Fitting a minibinder to a maleylpyruvate isomerase domain protein

A protein surface that mixes oily side chains with charges and exposed backbone poses a chemical problem: a partner must cover the oily parts without stranding polar groups away from water. Here that surface belongs to a bacterial maleylpyruvate isomerase N-terminal domain-containing protein, and the partner is a 65-residue minibinder. Every structure and binding effect described is computed, not measured.

Target: MADQPAVSKSQLLANLRLGGEELLSKLEGLPAGALEAGCYENGWNGRQVLAHIAAIEWTYPRLIDIARSGPPEKKPEATATSRPARGGINSYNDRQIERYADATTAELLDIFRKNRATTIATIEATEDELFATEIKSAGGVKGPLAMVLNFVAVMHVKTHVNDVLDAAARAQTPG

Starting binder: QEFFYDFSMKMVLRFFRYLAENGNEEEAAEAFRQLRELLRDSVSEEEIRRWYERLVEEGYLPPRR

Predicted structure:
Amino acid sequence: MADQPAVSKSQLLANLRLGGEELLSKLEGLPAGALEAGCYENGWNGRQVLAHIAAIEWTYPRLIDIARSGPPEKKPEATATSRPARGGINSYNDRQIERYADATTAELLDIFRKNRATTIATIEATEDELFATEIKSAGGVKGPLAMVLNFVAVMHVKTHVNDVLDAAARAQTPG
Amino acid sequence: QEFFYDFSMKMVLRFFRYLAENGNEEEAAEAFRQLRELLRDSVSEEEIRRWYERLVEEGYLPPRR
């Protein structure tokens, strides 16, 4: 008996739909101001985490491009002992937080809904066989395209949603 | 080229807490096997082992035999 693939294109699409519906249902149900609660030690509140979630959707077509056309050109050389610059993933995230600094929670939820719908449509339109192609992302994740996308777009996002809900719940308890 | 994803022990712990609370032991064990495979070229086997040990200590993964 052949092993079941860990994540198929069909399973990935189902996970993306369910994860998106779950995010919208849970966060739309919160009382006004709930996302102003502090969420992470880096200073982000829940609304900023939501902005991050909505913005990271833009990165998923790049993973598809890597699978289709090979990895992007290598970064300019740095010394072997150099620490990663703070301008990498953290700088991108900080720019997106600033970009959406004035967006309301309702606006951010709408942005996520539209971006996730675009992600799903893009994946639906992508060649089935591509989802078994090995890719390596700059964040150190390596595996079949479907597994990488499921990890970053489903599992990672669910973790953020749970953290936001936990932060909101803690803020409702008198301290 | 850098991607816009962040991995840390804290993120790994939160994810597996969620799986343990909302899934089953087999699903959590498979997710860890997939994570180890996904990160094999970027995180040392020793660091992966420390993640595993911490997840077992927290009750999020079953112990190995």

Each round makes one or two swaps in the template, the best binder so far. The starting template has no reliable pose, so its contacts are unknown.

Problem: Do p.Phe4Glu, in a loop, and p.Tyr18Ala, in helix 1, make a better or a worse binder?

Solution: A worse one, by prediction. No dependable pose emerges to explain why, and both swaps are dropped.

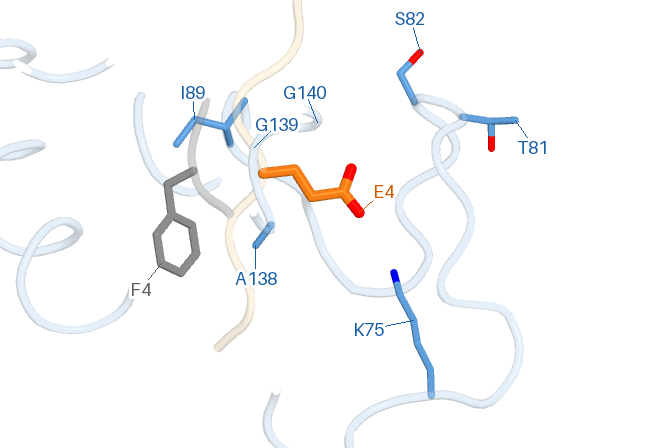
The p.Phe4Glu swap, overlaid near target Ile89 and Ala138, with the old side chain gray, the new orange and target residues blue. Here and below, any dashes link polar atoms that lie close in one sampled model; a bond that most other predictions lack is treated as absent in the text.

Problem: With p.Met11Glu in helix 1 and p.Leu39Ala in helix 2, does the binder hold on more tightly?

Solution: Seemingly not; its predicted grip loosens, and the template stays. Both swaps remove hydrophobic bulk, but the pose remains too uncertain to assign a cause.

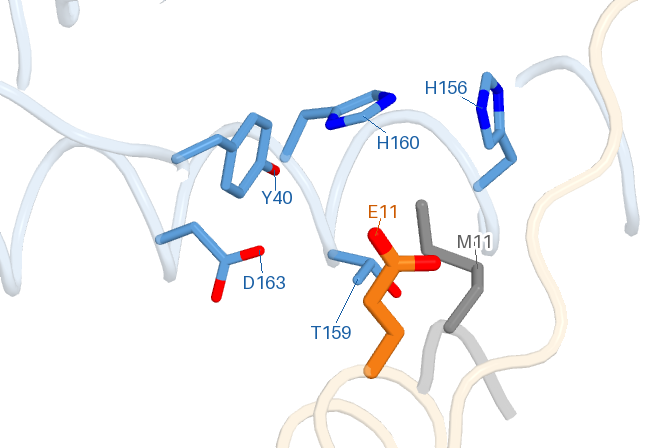
The p.Met11Glu swap beside target His156, Thr159 and His160.

Problem: What does p.Phe15Ile, in helix 1, do to binding?

Solution: It impairs predicted binding and is discarded. There are no trustworthy contacts to consult, though beta-branched isoleucine may suit the helix poorly.

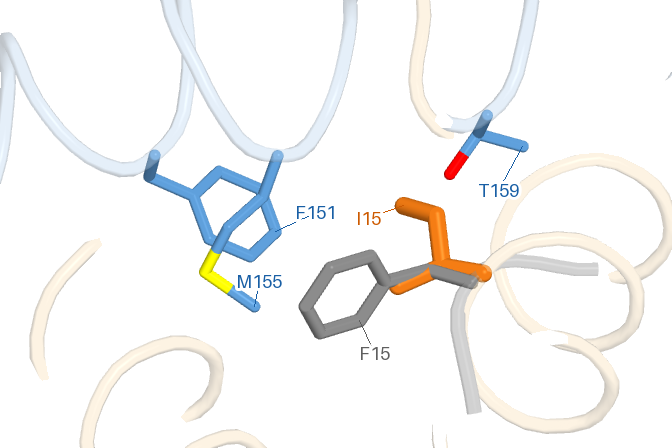
The p.Phe15Ile swap beside target Phe151, Met155 and Thr159.

Problem: Is the binder better or worse with p.Met11Phe in helix 1?

Solution: Better, as modelled, and this becomes the template. A credible pose appears, with Phe11 against target His156 and Thr159. A rigid aromatic ring probably covers this patch better than flexible methionine does.

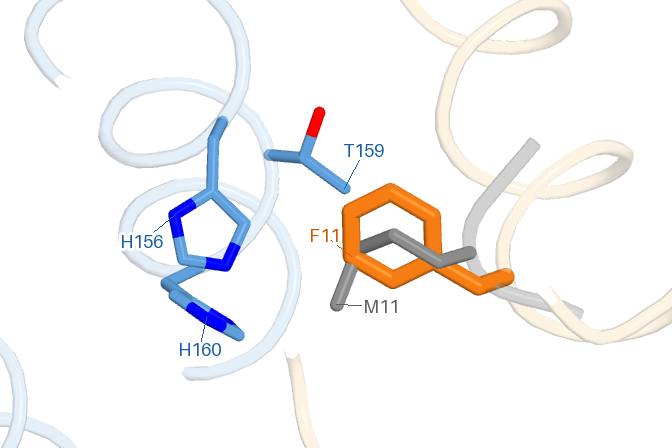
The p.Met11Phe swap beside target His156, Thr159 and His160.

Problem: Loop residue Glu2 grazes target Asn42, and Gln34 in helix 2 rests on target Met147. Do p.Glu2Phe and p.Gln34Glu tighten the hold?

Solution: Seemingly not; the computed grip loosens greatly, and neither is kept. The pose becomes uncertain. A negative charge beside the oily methionine may be costly, but either swap could be responsible.

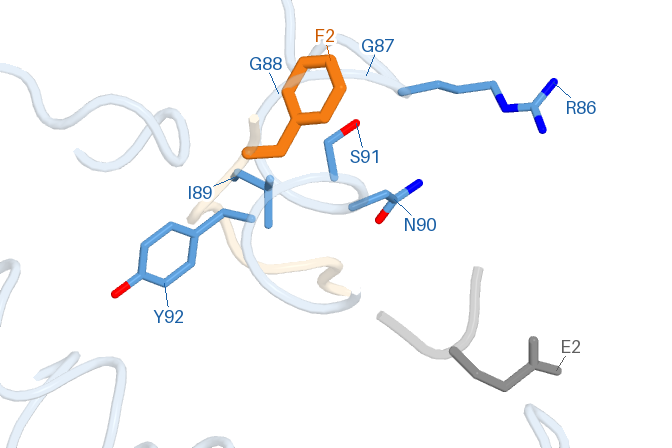
The p.Glu2Phe swap, overlaid near target Arg86, Ile89 and Tyr92.

Problem: Loop residue Phe4 has no consistent target contact. How does p.Phe4Leu affect binding?

Solution: It leaves predicted binding about the same, so the template stands. Leu4 meets target Tyr92, and the pose shifts to bring binder Tyr5 against target Ile56, Val152 and His156. Added contacts evidently need not improve a design.

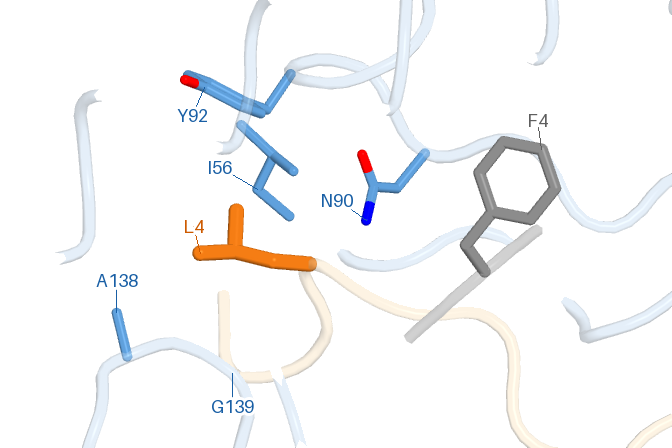
The p.Phe4Leu swap, overlaid near target Ile56 and Tyr92.

Problem: Phe15 in helix 1 lies against target Met155 and Thr159. Does p.Phe15Tyr give a better or a worse binder?

Solution: A worse binder is predicted, and the swap is dropped. The pose is no longer reliable, perhaps because the added hydroxyl lacks room or a hydrogen-bond partner in this largely nonpolar spot.

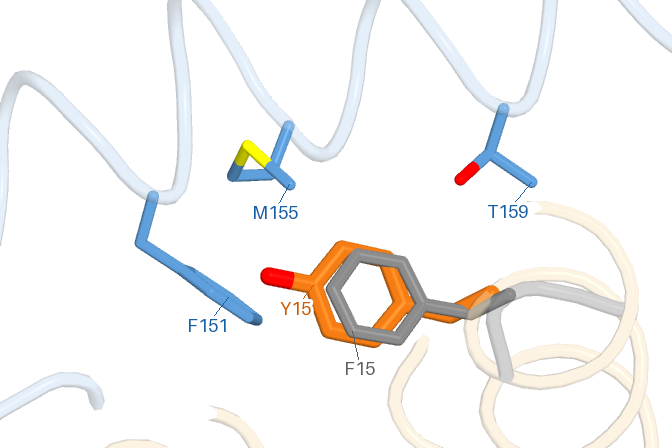
The p.Phe15Tyr swap beside target Phe151, Met155 and Thr159.

Problem: Tyr18 in helix 1 touches target Asn162. Leu38 in helix 2 nestles among target Val141, Met147, Val148 and Phe151, its backbone hydrogen-bonded to that of Lys142. Do p.Tyr18Gln and p.Leu38Glu strengthen the grip?

Solution: Seemingly not; the modelled grip is far looser, and both are rejected. No clear pose survives. Burying glutamate in a hydrophobic pocket is a likely cause, although losing the tyrosine ring may also matter.

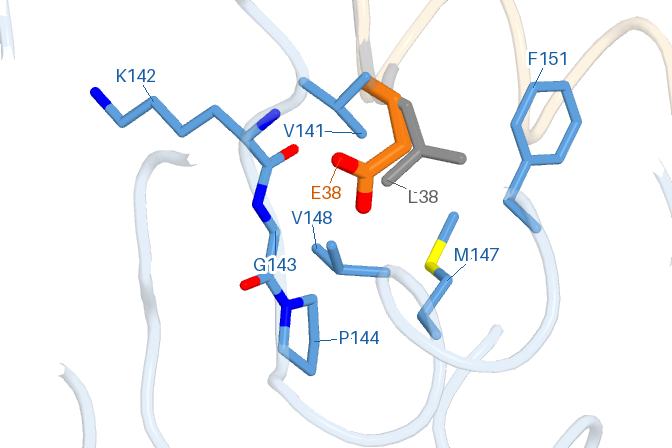
The p.Leu38Glu swap, overlaid near target Val141, Met147, Val148 and Phe151.

Problem: Loop residue Tyr5 leans on target Ile89. What does p.Tyr5Trp do to binding?

Solution: It leaves computed binding essentially unchanged and is not adopted. Trp5 keeps Ile89 and adds target Ser137, Gly139 and Val152, while a shifted pose sets binder Phe3 on target Trp44 and binder Phe4 on target Ile56. This loop may have several comparable ways to settle.

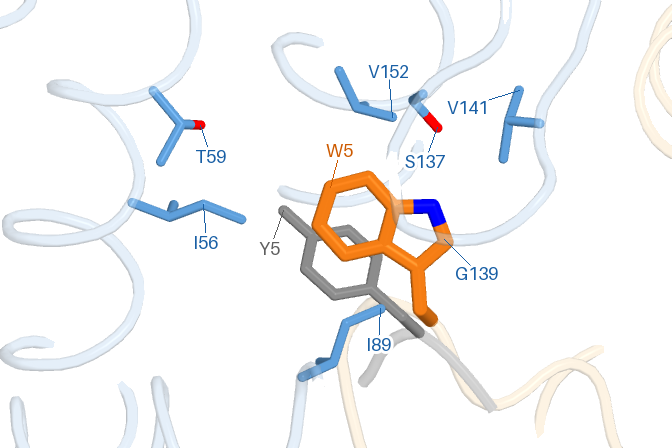
The p.Tyr5Trp swap beside target Ile89, Ser137, Gly139 and Val152.

Problem: In the binder's loops, Phe4 lacks a steady partner, while Ser42 sits against target Gly140 and hydrogen-bonds to its backbone. Do p.Phe4Leu and p.Ser42Tyr make the binder better or worse?

Solution: Far worse, by prediction, so the template stays. The pose becomes doubtful. Since p.Phe4Leu alone is about neutral, suspicion falls on p.Ser42Tyr, whose ring is probably too large to reproduce serine's close hydrogen bond.

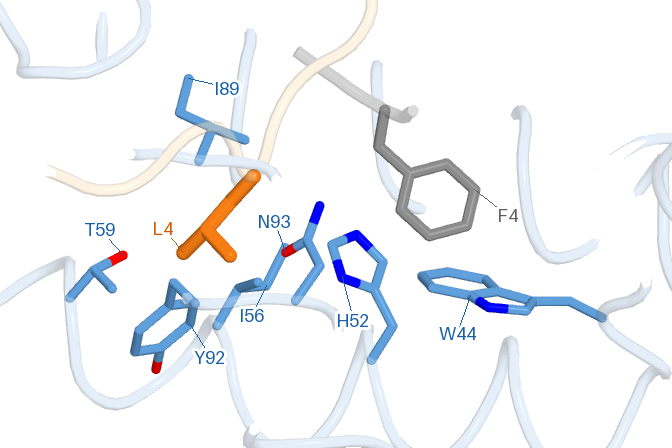
The p.Phe4Leu swap, overlaid near target Trp44, Ile56 and Tyr92.

Problem: Phe15 touches target Met155 and Thr159, while Arg33 in helix 2 makes no lasting contact. Does the variant with p.Phe15Met and p.Arg33Pro hold on more tightly?

Solution: Seemingly yes; its predicted grip is far tighter, and it becomes the template. Met15 keeps both partners and adds target Phe151. As the pose shifts, binder Tyr5 reaches target Val152, binder Phe11 reaches target His160, and the backbone of binder Asp6 hydrogen-bonds to target His156. Pliable methionine may let the helix seat better, or proline may reshape helix 2; the credit cannot be divided.

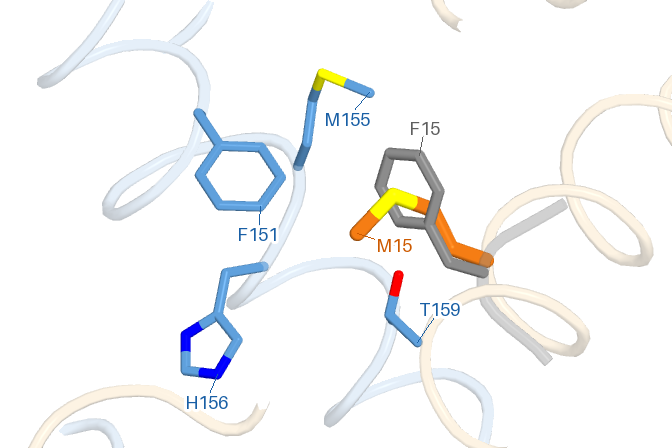
The p.Phe15Met swap beside target Phe151, Met155 and Thr159.

Problem: Arg14 in helix 1 forms a salt bridge with target Asp163, and Leu39 in helix 2 brushes target Gly140 and Val141. What do p.Arg14Leu and p.Leu39Ile do to binding?

Solution: They severely impair modelled binding and are discarded. The pose loses definition. Leucine cannot replace the salt bridge, a plausible cause, though isoleucine could also disturb helix 2.

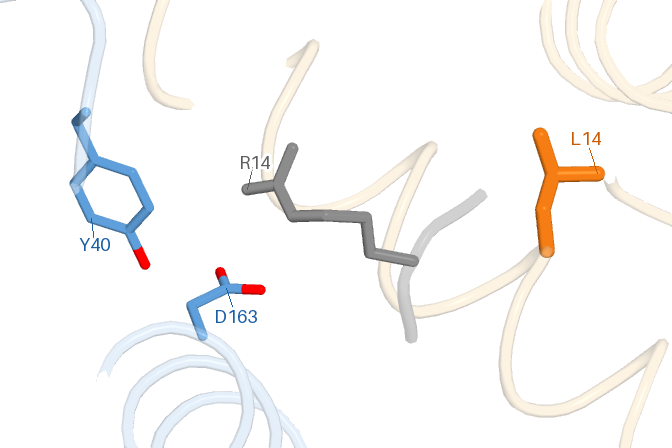
The p.Arg14Leu swap, overlaid near target Tyr40 and Asp163.

Problem: Loop residue Asp41 pairs its charge with target Lys142. Does p.Asp41Leu yield a better or a worse binder?

Solution: A far worse one, as computed, so Asp41 stays. The variant has no convincing pose, probably because leucine offers the lysine no opposite charge.

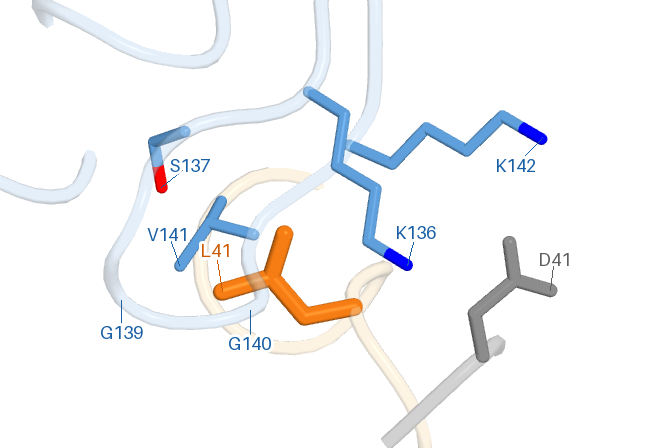
The p.Asp41Leu swap, overlaid near target Lys136 and Lys142.

Problem: Leu38 occupies the pocket of target Val141, Met147, Val148 and Phe151. Is the hold tighter with p.Leu38Asn?

Solution: Seemingly not; the predicted hold weakens sharply, and Leu38 stays. Asn38 keeps Val141, Phe151 and the backbone bond to target Lys142, even adding a hydrogen bond to that backbone, but loses Met147 and Val148. Elsewhere, binder Phe3 and Tyr5 gain target Gly139 and Ile56 respectively, and binder Asp6 loses its bond to target His156. The new polar bond apparently cannot repay the lost hydrophobic burial.

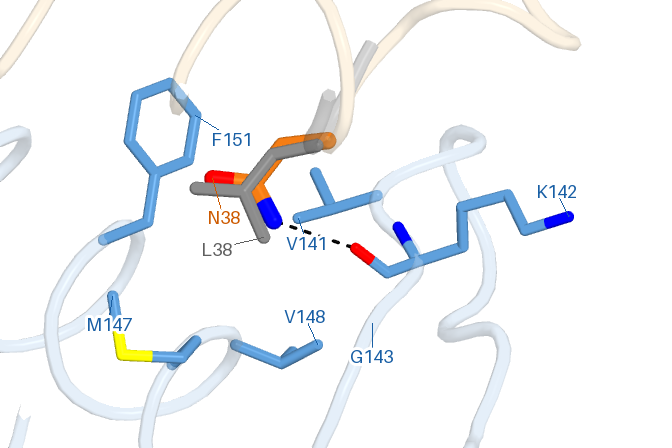
The p.Leu38Asn swap beside target Val141, Lys142, Met147 and Phe151.

Problem: Asp41 bridges to target Lys142. What effect does p.Asp41Tyr have on binding?

Solution: It greatly impairs predicted binding and is dropped. The pose is unresolved. An aromatic ring fails here as leucine does, suggesting that the negative charge is what matters.

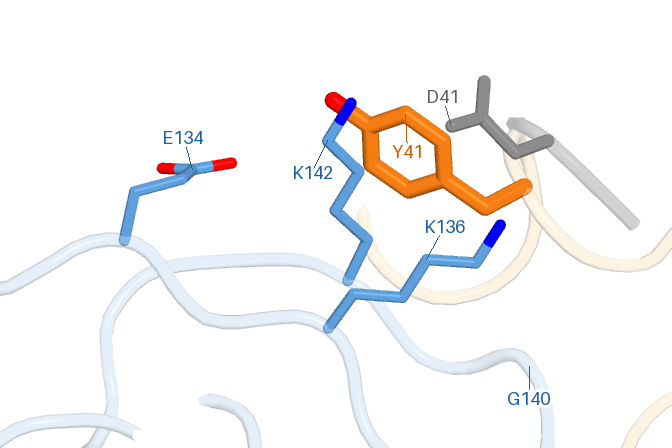
The p.Asp41Tyr swap, overlaid near target Glu134 and Lys142.

Problem: Met15 contacts target Phe151, Met155 and Thr159, and binder Gln34 contacts target Met147. Is the binder better or worse with p.Met15Ile and p.Gln34Ser?

Solution: Far worse, in the prediction, and neither swap is kept. No dependable pose remains. Isoleucine also fares poorly here in the starting binder, so its branching may hurt, but serine may also be too short to reach Met147.

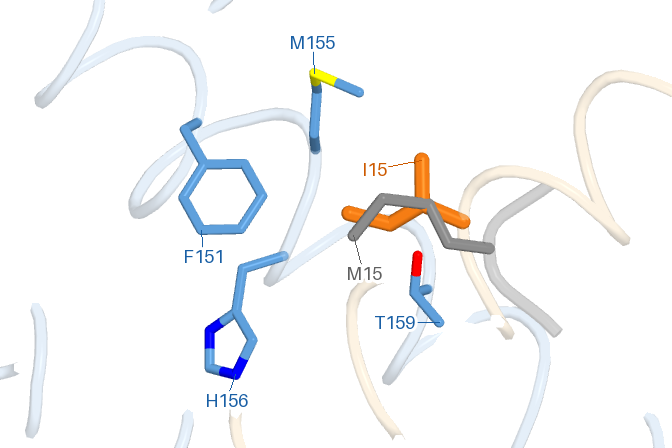
The p.Met15Ile swap, overlaid near target Phe151, Met155 and Thr159.

Problem: In helix 2, Glu30 has no regular target partner and Glu37 only skims target Lys142. Do p.Glu30Thr and p.Glu37Tyr firm up the grip?

Solution: Seemingly yes; the computed grip tightens, and both enter the template. Thr30 meets target Pro5. Tyr37 lies across target Gln4, Glu134, Gly143 and Pro144, hydrogen-bonding to Glu134. Binder Phe7 gains target His156, binder Leu19 gains target Met155, and binder Gln34 bonds to the Pro5 backbone. Meanwhile, binder Asp6 loses its His156 bond and binder Met15 leaves target Phe151. Trading two acids for side chains that cover fresh surface probably helps, though neither swap is tested alone.

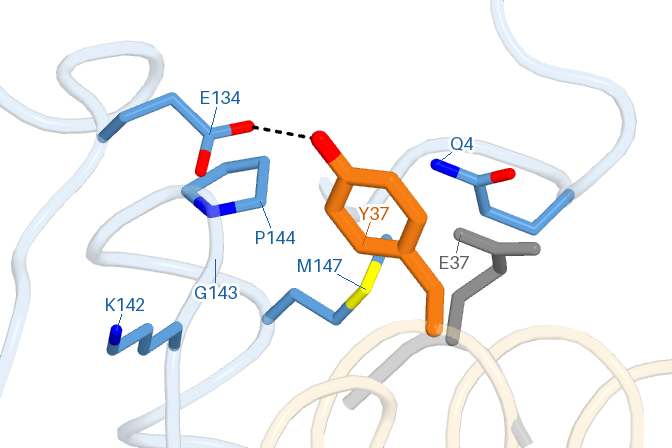
The p.Glu37Tyr swap beside target Gln4, Glu134, Gly143 and Pro144.

Problem: Tyr18 now lies along target Thr159, Asn162, Asp163 and Asp166, hydrogen-bonding to both aspartates. What does p.Tyr18Arg do to binding?

Solution: It impairs predicted binding, so Tyr18 stays. Arg18 keeps Asn162 and forms a salt bridge with Asp166, but gives up Thr159 and Asp163. At target Phe151, binder Met15 replaces binder Gln34, and at target Met155, binder Ala31 replaces binder Leu19. A matching charge seems worth less here than tyrosine's combined packing and hydrogen bonding.

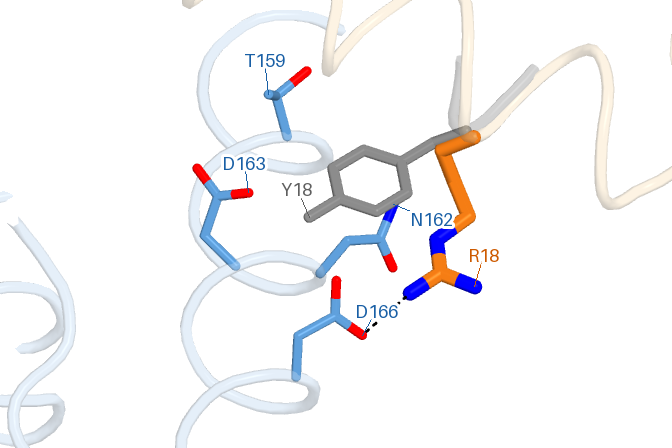
The p.Tyr18Arg swap beside target Thr159, Asn162, Asp163 and Asp166.

The best design overall carries p.Met11Phe, p.Phe15Met, p.Glu30Thr, p.Arg33Pro and p.Glu37Tyr. It has a confidently modelled interface and is predicted to bind far better than the start.

Final binder: QEFFYDFSMKFVLRMFRYLAENGNEEEAATAFPQLRYLLRDSVSEEEIRRWYERLVEEGYLPPRR

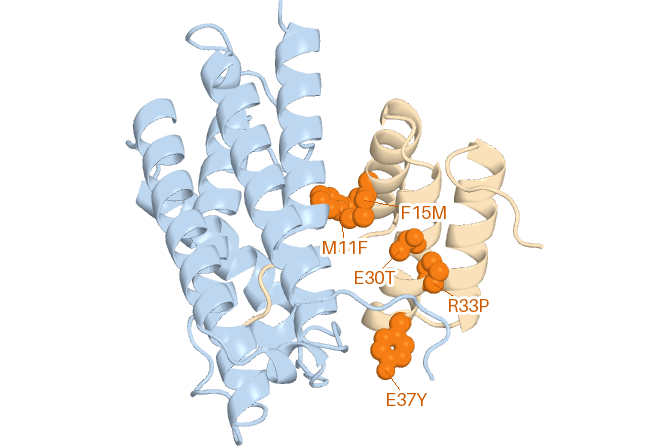
The whole final complex, with the target pale blue, the binder pale orange and side chains that differ from the start as orange spheres.

The predictions favor a hydrophobic center: an aromatic ring at binder position 11 against target His156, Thr159 and His160, and leucine at 38 in the pocket of target Val141, Met147, Val148 and Phe151. They also favor methionine at 15 against target Met155, paired with proline at 33, and tyrosine at 37 beside target Glu134, paired with threonine at 30.

Around that center, they favor matched polar partners: arginine at 14 for target Asp163, tyrosine at 18 for target Asp163 and Asp166, aspartate at 41 for target Lys142, and a small hydrogen-bonding residue at 42 for target Gly140. Binder positions 4 and 5 tolerate the similar side chains tried. The swaps to avoid are those that make 38 polar, put isoleucine or tyrosine at 15, put arginine at 18, remove the charge at 41 or add bulk at 42.